# Fitting a nanobody to a DUF1795 protein

A surface that mixes oily side chains with charged and polar ones sets a binder two tasks: cover the hydrocarbon, and leave no buried polar group without a partner. Our target, a DUF1795 domain-containing protein from Thermotogaceae, presents such a mixture across its strands, helices and loops.

Target sequence: MLLTCVIFATDYFLDPNNEYIYATLEGFEAYYDETEQSLTVFNADLNLFLNISKLSEPVEGLDLTTLVQEIKKSLENSGFKILTTDERDFQKYKATTFETLSMQNNILVRVEFTIFEVPNRGFYMILSAAQAESYDSLRMLIRAAKMMLMFIE

Starting nanobody: DVQLVESGGGLVQPGGSLRLSCAYSGSLGLSYTMDWYRQAPGKERELVAGIESSVRRPADSTNYADSVKGRFTISRDSAKNTVYLQMNSLKPEDTAVYYCNAYSRFLLDTDNYWGQGTQVTVSS

The predicted pose of the binder on its target:
Amino acid sequence: MLLTCVIFATDYFLDPNNEYIYATLEGFEAYYDETEQSLTVFNADLNLFLNISKLSEPVEGLDLTTLVQEIKKSLENSGFKILTTDERDFQKYKATTFETLSMQNNILVRVEFTIFEVPNRGFYMILSAAQAESYDSLRMLIRAAKMMLMFIE
Amino acid sequence: DVQLVESGGGLVQPGGSLRLSCAYSGSLGLSYTMDWYRQAPGKERELVAGIESSVRRPADSTNYADSVKGRFTISRDSAKNTVYLQMNSLKPEDTAVYYCNAYSRFLLDTDNYWGQGTQVTVSS
């Protein structure tokens, strides 16, 4: 009898600034890029990538809408095509999520960006990337992997 | 695939000005640099000016070789997918083939792209 299939984390990453923990699911690896100050989490078999980074400390006058507009502009300048935008919360955080398309090494990839505000910590970004033709089949796994991000305190 | 096309080179007298353009097509990564390099006859290719962009940072950053600071300005027109190098107070030692370079980073992948170059000649 299969009572419950529980997905266990095989490793934990602690943010160098002690602000968040990421629990790495089975089949995923984590790599922290000191130059970009971002965490890449990936499943090589699925060609599926997530990336987590802090965008800003809390700054008076900076809001989610302005930051999202600037990020979209930066992506368009880099050749990304912006598709849909969604303003649903991420976990309990106010967020904006948008999907993009980009050609990377002659492969069409879909990249979903979620920009969100963590009270008293500032703004963060989590993204997910996979080949465009595979992306929809991976959405449940992507959602599960995104929920492994946990802010301290 | 990214393609880079330089334009705007030519012959100019010392003290003159030129503006180089680097038009790019295709997609760059989540972070990238667009650099101008130059190579004079018999010399190694050297960095002249660069602009660095990232989705994670709101403002671009720029850098310049010491030999061109105050005379050259790198800029970007986001609407045209073009990077410019404004070259003022040109000197004979600025004579070189100027190359546009893009170094892109997309997650764990990096890619390096070069244009064909445009000749700048500063001579009386």
């Amino acid at each position: 009898m299969l009572l419950t299939c529980v997905i266990f984390a095989t490793d934990y990453f602690l943010d160098p600034n002690n602000e968040y923990i990421y629990a790495t699911l089975e089949g995923f690896e984590a790599y922290y890029d000191e130059t970009e100050q971002s965490l890449t989490v990936f499943n090589a078999d699925l060609n599926l990538f997530l990336n987590i980074s802090k965008l800003s400390e809390p700054v008076e006058g900076l809001d989610l809408t302005t930051l999202v507009q600037e990020i979209k502009k930066s992506l368009e300048n880099s050749g990304f095509k912006i598709l849909t935008t969604d303003e649903r919360d991420f976990q309990k955080y106010k967020a904006t999520t948008f999907e993009t398309l980009s050609m990377q090494n002659n492969i069409l990839v879909r990249v979903e960006f979620t920009i969100f505000e963590v009270p008293n910590r500032g703004f963060y970004m989590i993204l997910s990337a996979a080949q465009a033709e595979s992306y929809d089949s991976l959405r449940m796994l992507i959602r599960a992997a995104k929920m492994m991000l946990m802010f301290i305190e | 695939d990214v393609q880079l096309v330089e334009s705007g080179g030519g012959l100019v007298q010392p003290g003159g000005s030129l503006r180089l353009s680097c038009a790019y097509s295709g997609s760059l990564g989540l972070s990238y640099t667009m650099d101008w390099y130059r190579q004079a006859p018999g010399k190694e290719r050297e960095l002249v000016a660069g602009i660095e962009s990232s989705v994670r940072r709101p403002a671009d950053s720029t850098n310049y070789a010491d030999s061109v600071k105050g005379r050259f300005t790198i800029s970007r027109d986001s609407a045209k997918n073009t990077v410019y190098l404004q070259m003022n107070s040109l000197k004979p030692e600025d004579t070189a083939v100027y190359y546009c370079n893009a170094y892109s980073r997309f997650l764990l992948d990096t890619d390096n792209y070069w244009g064909q170059g445009t000749q700048v000649t500063v001579s009386s």

Every structure and effect here is a computer prediction, and no binding was measured. Numbering runs sequentially along each chain, without an antibody scheme. All swaps are in the nanobody's binding loops, CDR1 to CDR3, and each variant is compared with the template, the best design so far.

## S31R

What happens when a small CDR1 serine becomes arginine?

Result: S31R is predicted to destabilize the complex greatly. The serine hydrogen-bonds to target E36, while arginine packs against that residue and forms a salt bridge. The contacts alone don't explain the loss, though binder R56 and R105 already pair with E36, so another cation may crowd it.

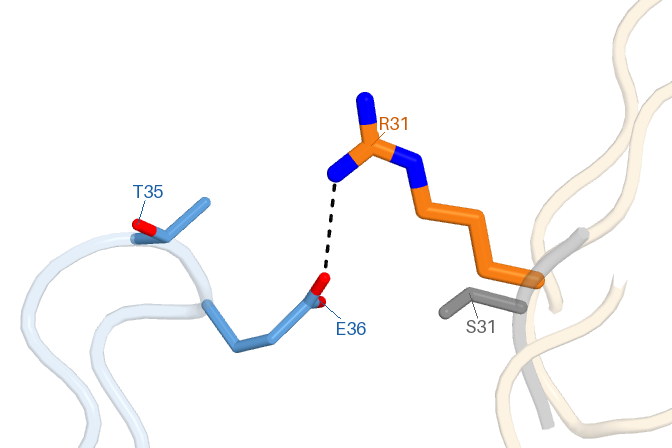
S31R beside target T35 and E36, with the old side chain gray, the new one orange and target residues blue. In every panel, a dashed line is a polar contact in that particular model; some don't hold up in repeat predictions, and the text doesn't count them.

## R105G

Can CDR3 do without this arginine side chain?

Result: Strong destabilization is predicted for R105G. Arginine forms salt bridges with target D33 and E36, and with glycine the binder has no reliable placement. Lost charge pairing is a likely cause, perhaps along with a floppier loop.

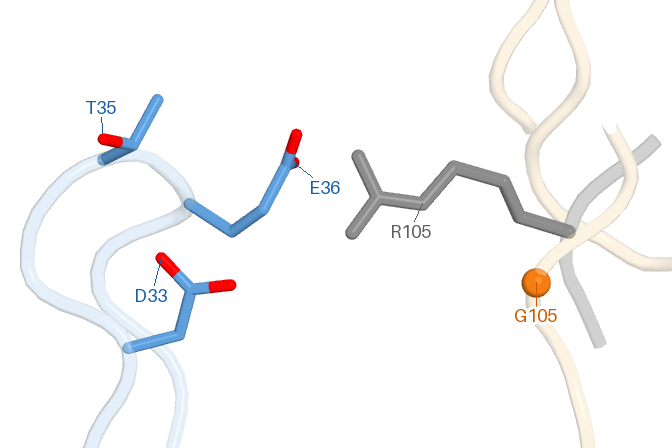
R105G near target D33, T35 and E36.

## L107N

How does a polar amide fare in place of a CDR3 leucine?

Result: L107N is predicted to leave the complex far less stable. Leucine rests on target F49 and N51, but asparagine keeps only F49. Binder R57 gains a salt bridge to target E36, while binder V55, R56 and L108 lose contacts. The spot appears to prefer hydrocarbon.

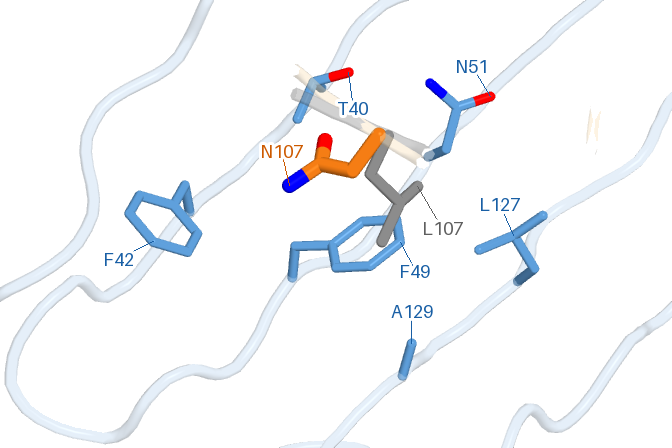
L107N with target F42, F49, N51 and their neighbors.

## G29H, S54T and Y113T

What follows from one swap in each CDR?

Result: The trio is predicted to destabilize the complex severely. No dependable binding geometry emerges. In the template, the G29 backbone hydrogen-bonds to target S78, whereas S54 and Y113 only graze the target. Histidine may not fit where glycine does, but no swap is isolated.

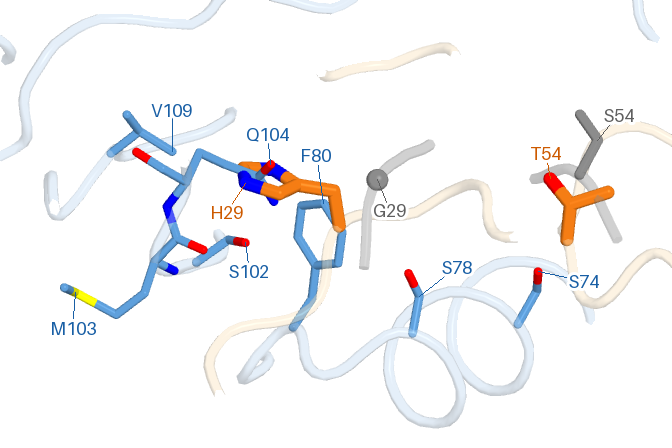
G29H and S54T laid onto the template's pose, near target S74, S78 and Q104.

## L28I, R56Q and F106H

What if a leucine changes shape, an arginine loses its charge and a phenylalanine turns polar?

Result: Predicted stability falls sharply, and the binder's position becomes uncertain. The template's L28 makes backbone hydrogen bonds to target S78 and Q104, R56 pairs with target E36, and F106 lies against target F80, Q104, V109 and V111. Disturbing any of these could be responsible.

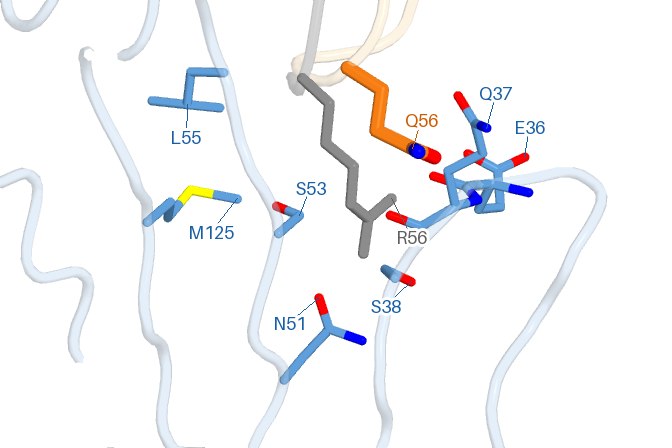
R56Q laid onto the template's pose, near target E36, N51, S53 and L55.

## Y32V, R56F and R105K

How does the binder take a smaller CDR1 residue and the replacement of two arginines?

Result: This variant is predicted to be strongly destabilizing, with no trustworthy docked structure. Y32 only skims the target, and lysine preserves the charge at 105. R56F is therefore the natural suspect, since phenylalanine can reproduce neither the salt bridge to target E36 nor the hydrogen bonds to target N51 and S53.

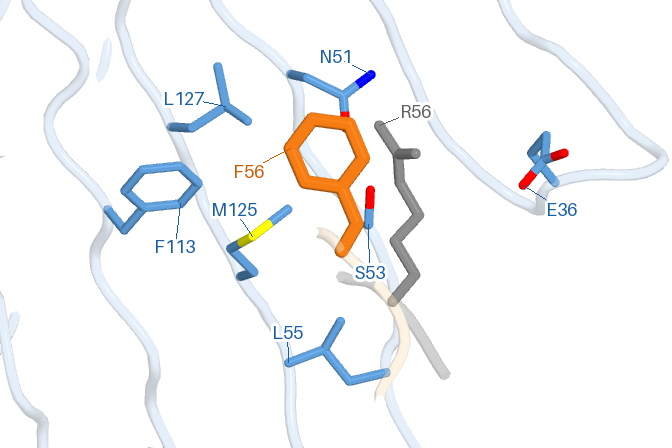
R56F near target E36, N51, S53 and L55.

## L28F, R105K and D111T

What about an aromatic ring in CDR1, with lysine and threonine in CDR3?

Result: Together they are predicted to stabilize the complex, and this becomes the template. F28 adds packing on target S78 and retains backbone hydrogen bonds to it and to target Q104, although binder G29 loses its bond to S78. K105 maintains the salt bridges with target D33 and E36 and also packs on E36. T111 hydrogen-bonds to target N105, which aspartate scarcely reached. Any of the three may contribute.

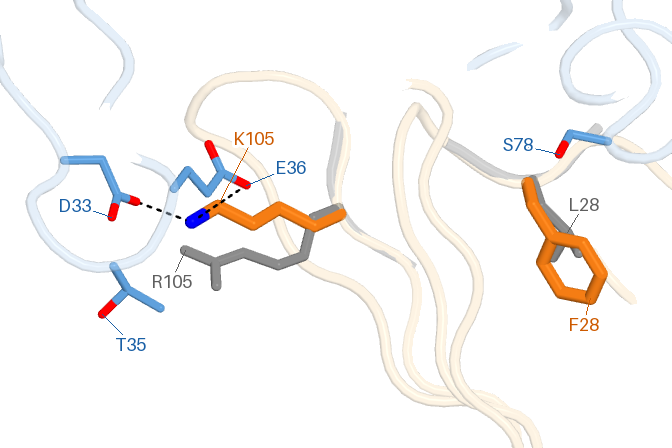
L28F and R105K with target D33, T35, E36 and S78.

## E52A, P58L and S104V

What comes of alanine and leucine in CDR2, plus valine in CDR3?

Result: The combination is predicted to destabilize the complex. Positions 52 and 104 have no lasting target contact before or after, and position 58 goes from brushing target E70 to brushing target L67. Binder S27 gains a hydrogen bond, but F28 loses its bond to target Q104 and L30 leaves target F80, suggesting an indirect shift in CDR1.

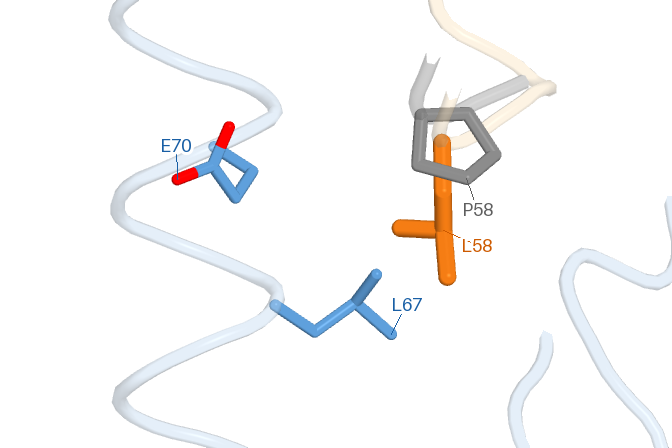
P58L beside target L67 and E70.

## R57K, Y103D and S104V

What does a conservative CDR2 swap do alongside two changes at the start of CDR3?

Result: A large drop in stability is predicted. None of these positions holds a steady contact, yet binder F28, V55 and R56 lose interactions with target Q104, I71 and S53, respectively, while binder S27 picks up Q104. Residues 103 and 104 may help position the loops.

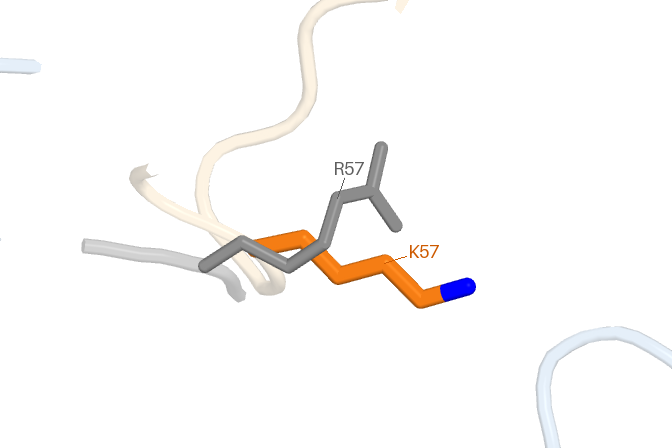
R57K, with no target residue close enough to draw.

## S54I, R56Y and P58E

How does a triple swap confined to CDR2 turn out?

Result: It is predicted to destabilize the complex heavily, leaving the binding mode unresolved. S54 and P58 lie only lightly against target S74 and E70. Tyrosine cannot replace the R56 salt bridge, and E58 could be repelled by target E70, so there are several plausible causes.

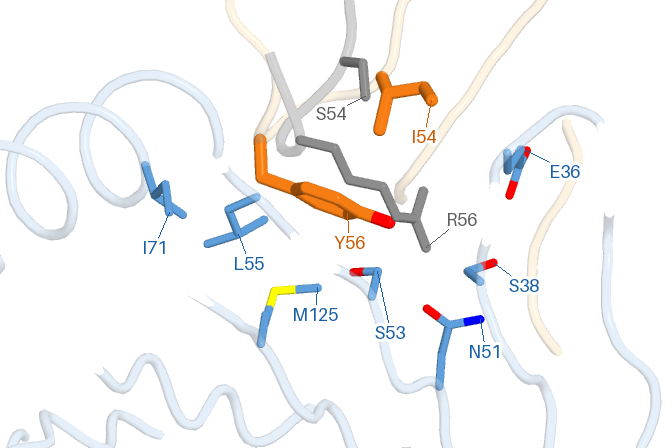
R56Y and S54I near target E36, N51, S53 and I71.

## F28L, S31R and T111I

What if leucine returns at 28, with arginine at 31 and isoleucine at 111?

Result: The complex is predicted to be much less stable, and no convincing arrangement appears. The swaps remove the ring that packs on target S78 and the hydroxyl suited to bonding with target N105. S31R was also costly by itself in the starting design.

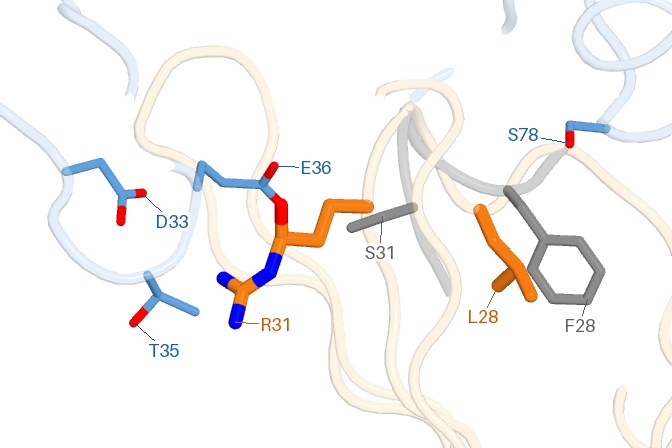
F28L and S31R near target D33, E36 and S78.

## S104V

What does this CDR3 valine do alone?

Result: S104V is predicted to destabilize the complex. Neither side chain steadily touches the target, so the effect seems indirect. Binder V55 loses packing on target I71, and K105 on target E36. Binder S27 and R57 gain polar contacts, but binder E52 comes close to the like-charged E36. This swap probably burdened the earlier variants containing it.

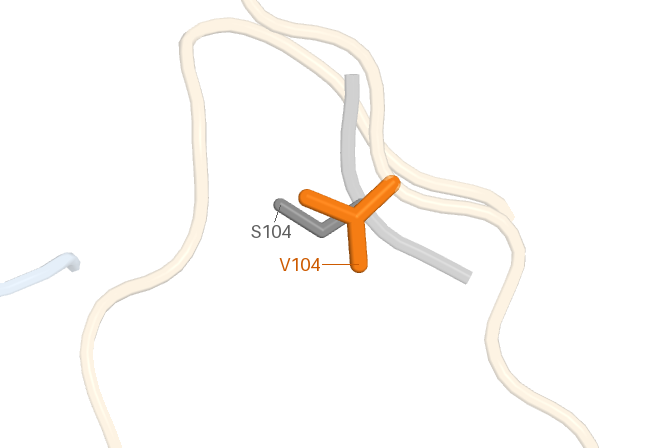
S104V, with no target residue near enough to show.

## Y32N

How does a small amide compare with a CDR1 tyrosine?

Result: Stabilization is predicted for Y32N, which joins the template. Both residues make only glancing contact with target S78, so the contacts offer no explanation.

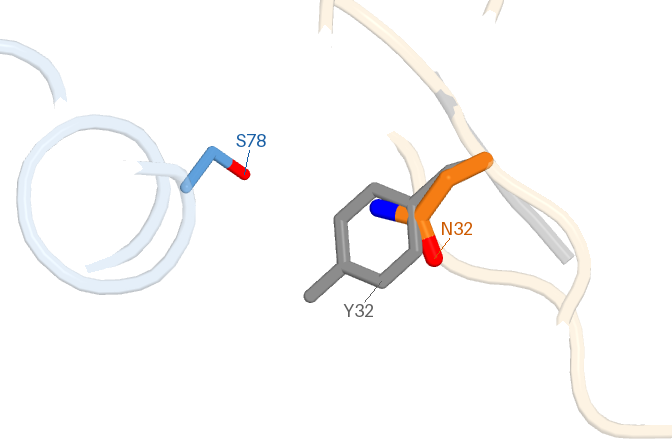
Y32N beside target S78.

## E52A, R57K and P58L

What happens when these previously tried CDR2 swaps come together?

Result: The set is predicted to stabilize the complex and is carried forward. L58 now packs on target E70, which proline hardly touched. Positions 52 and 57 still lack steady contacts, though removing an acid near target E36 may help. Credit cannot be divided, but these swaps previously appeared only alongside S104V, which may have masked their value.

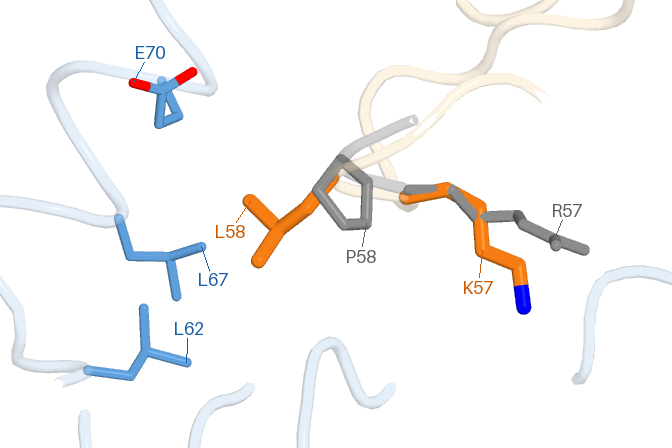
P58L and R57K with target L62, L67 and E70.

## G26Q, L58R and T111Q

What do longer polar side chains bring to the three loops?

Result: They are predicted to destabilize the complex substantially. R58 forms a salt bridge with target E70 and packs on target L62, and Q111 keeps the hydrogen bond to target N105. However, binder F28 loses its hold on target S78 and Q104. Position 26 has no stable contact either way, but replacing its glycine may reshape CDR1.

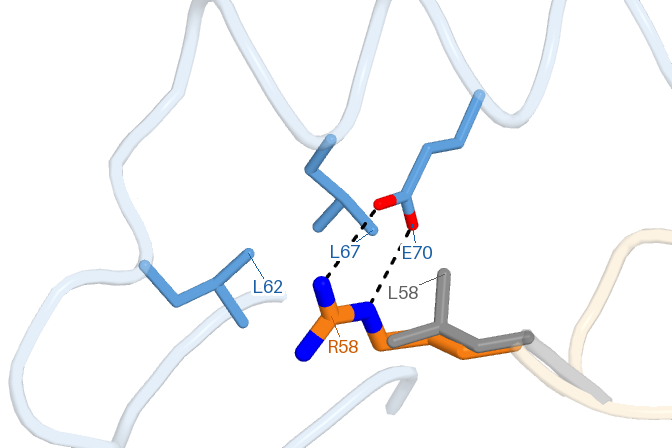
L58R near target L62, L67 and E70.

## V55I, R56F and Y103D

How do two hydrophobic CDR2 swaps combine with an acid in CDR3?

Result: The prediction is major destabilization, without a well-defined complex. Isoleucine adds bulk where V55 nestles against target I71 and L75, and phenylalanine again removes the polar interactions of R56. Y103D may also contribute despite having no template contact to lose.

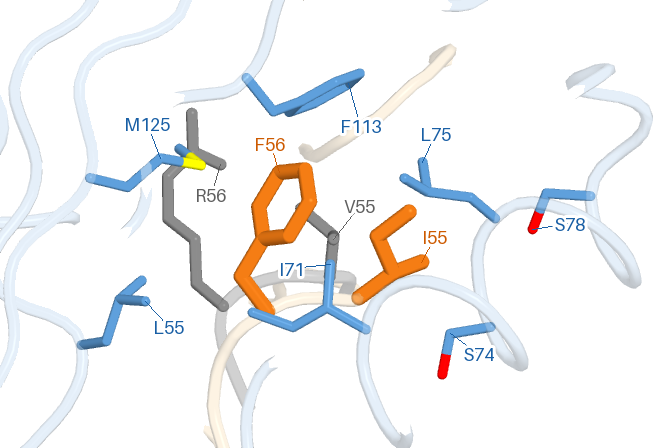
R56F and V55I near target L55, I71 and L75.

## What this target wants

The best design is the template carrying L28F, Y32N, E52A, R57K, P58L, R105K and D111T. It is predicted to form a far more stable complex than the starting nanobody, with a confidently modelled interface.

Final sequence: DVQLVESGGGLVQPGGSLRLSCAYSGSFGLSNTMDWYRQAPGKERELVAGIASSVRKLADSTNYADSVKGRFTISRDSAKNTVYLQMNSLKPEDTAVYYCNAYSKFLLDTTNYWGQGTQVTVSS

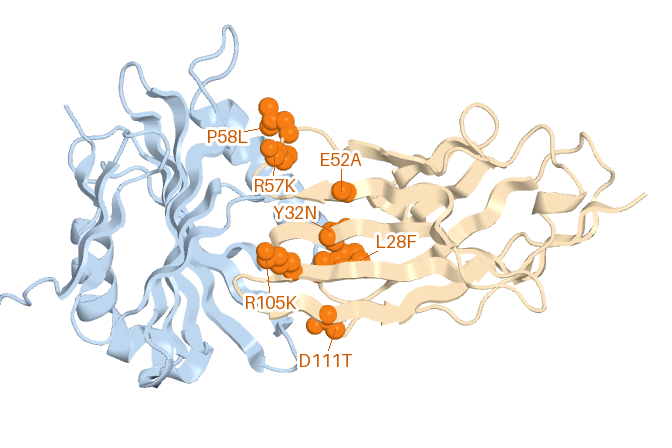
The final complex, with the target pale blue, the binder pale orange and changed side chains as orange spheres.

The predictions favor positive charges at binder positions 56 and 105, facing the target's acidic D33 and E36. Lysine serves at 105. Every variant replacing R56 fares badly, although each carries other swaps.

They also favor hydrophobic cover: binder L30 on target F80 and F113, V55 on the helix bearing I71 and L75, F106 on V109 and V111, and L107 and L108 around F49. At the edges, the preferred design has F28 against target S78, L58 against target E70, threonine bonding to target N105, and asparagine at 32.

The swaps to avoid, by these predictions, are arginine at 31, glycine at 105, asparagine at 107 and valine at 104. Glycines 26 and 29 are best kept too, on weaker evidence. A new salt bridge is no guarantee of improvement, and a residue with no steady target contact can still matter.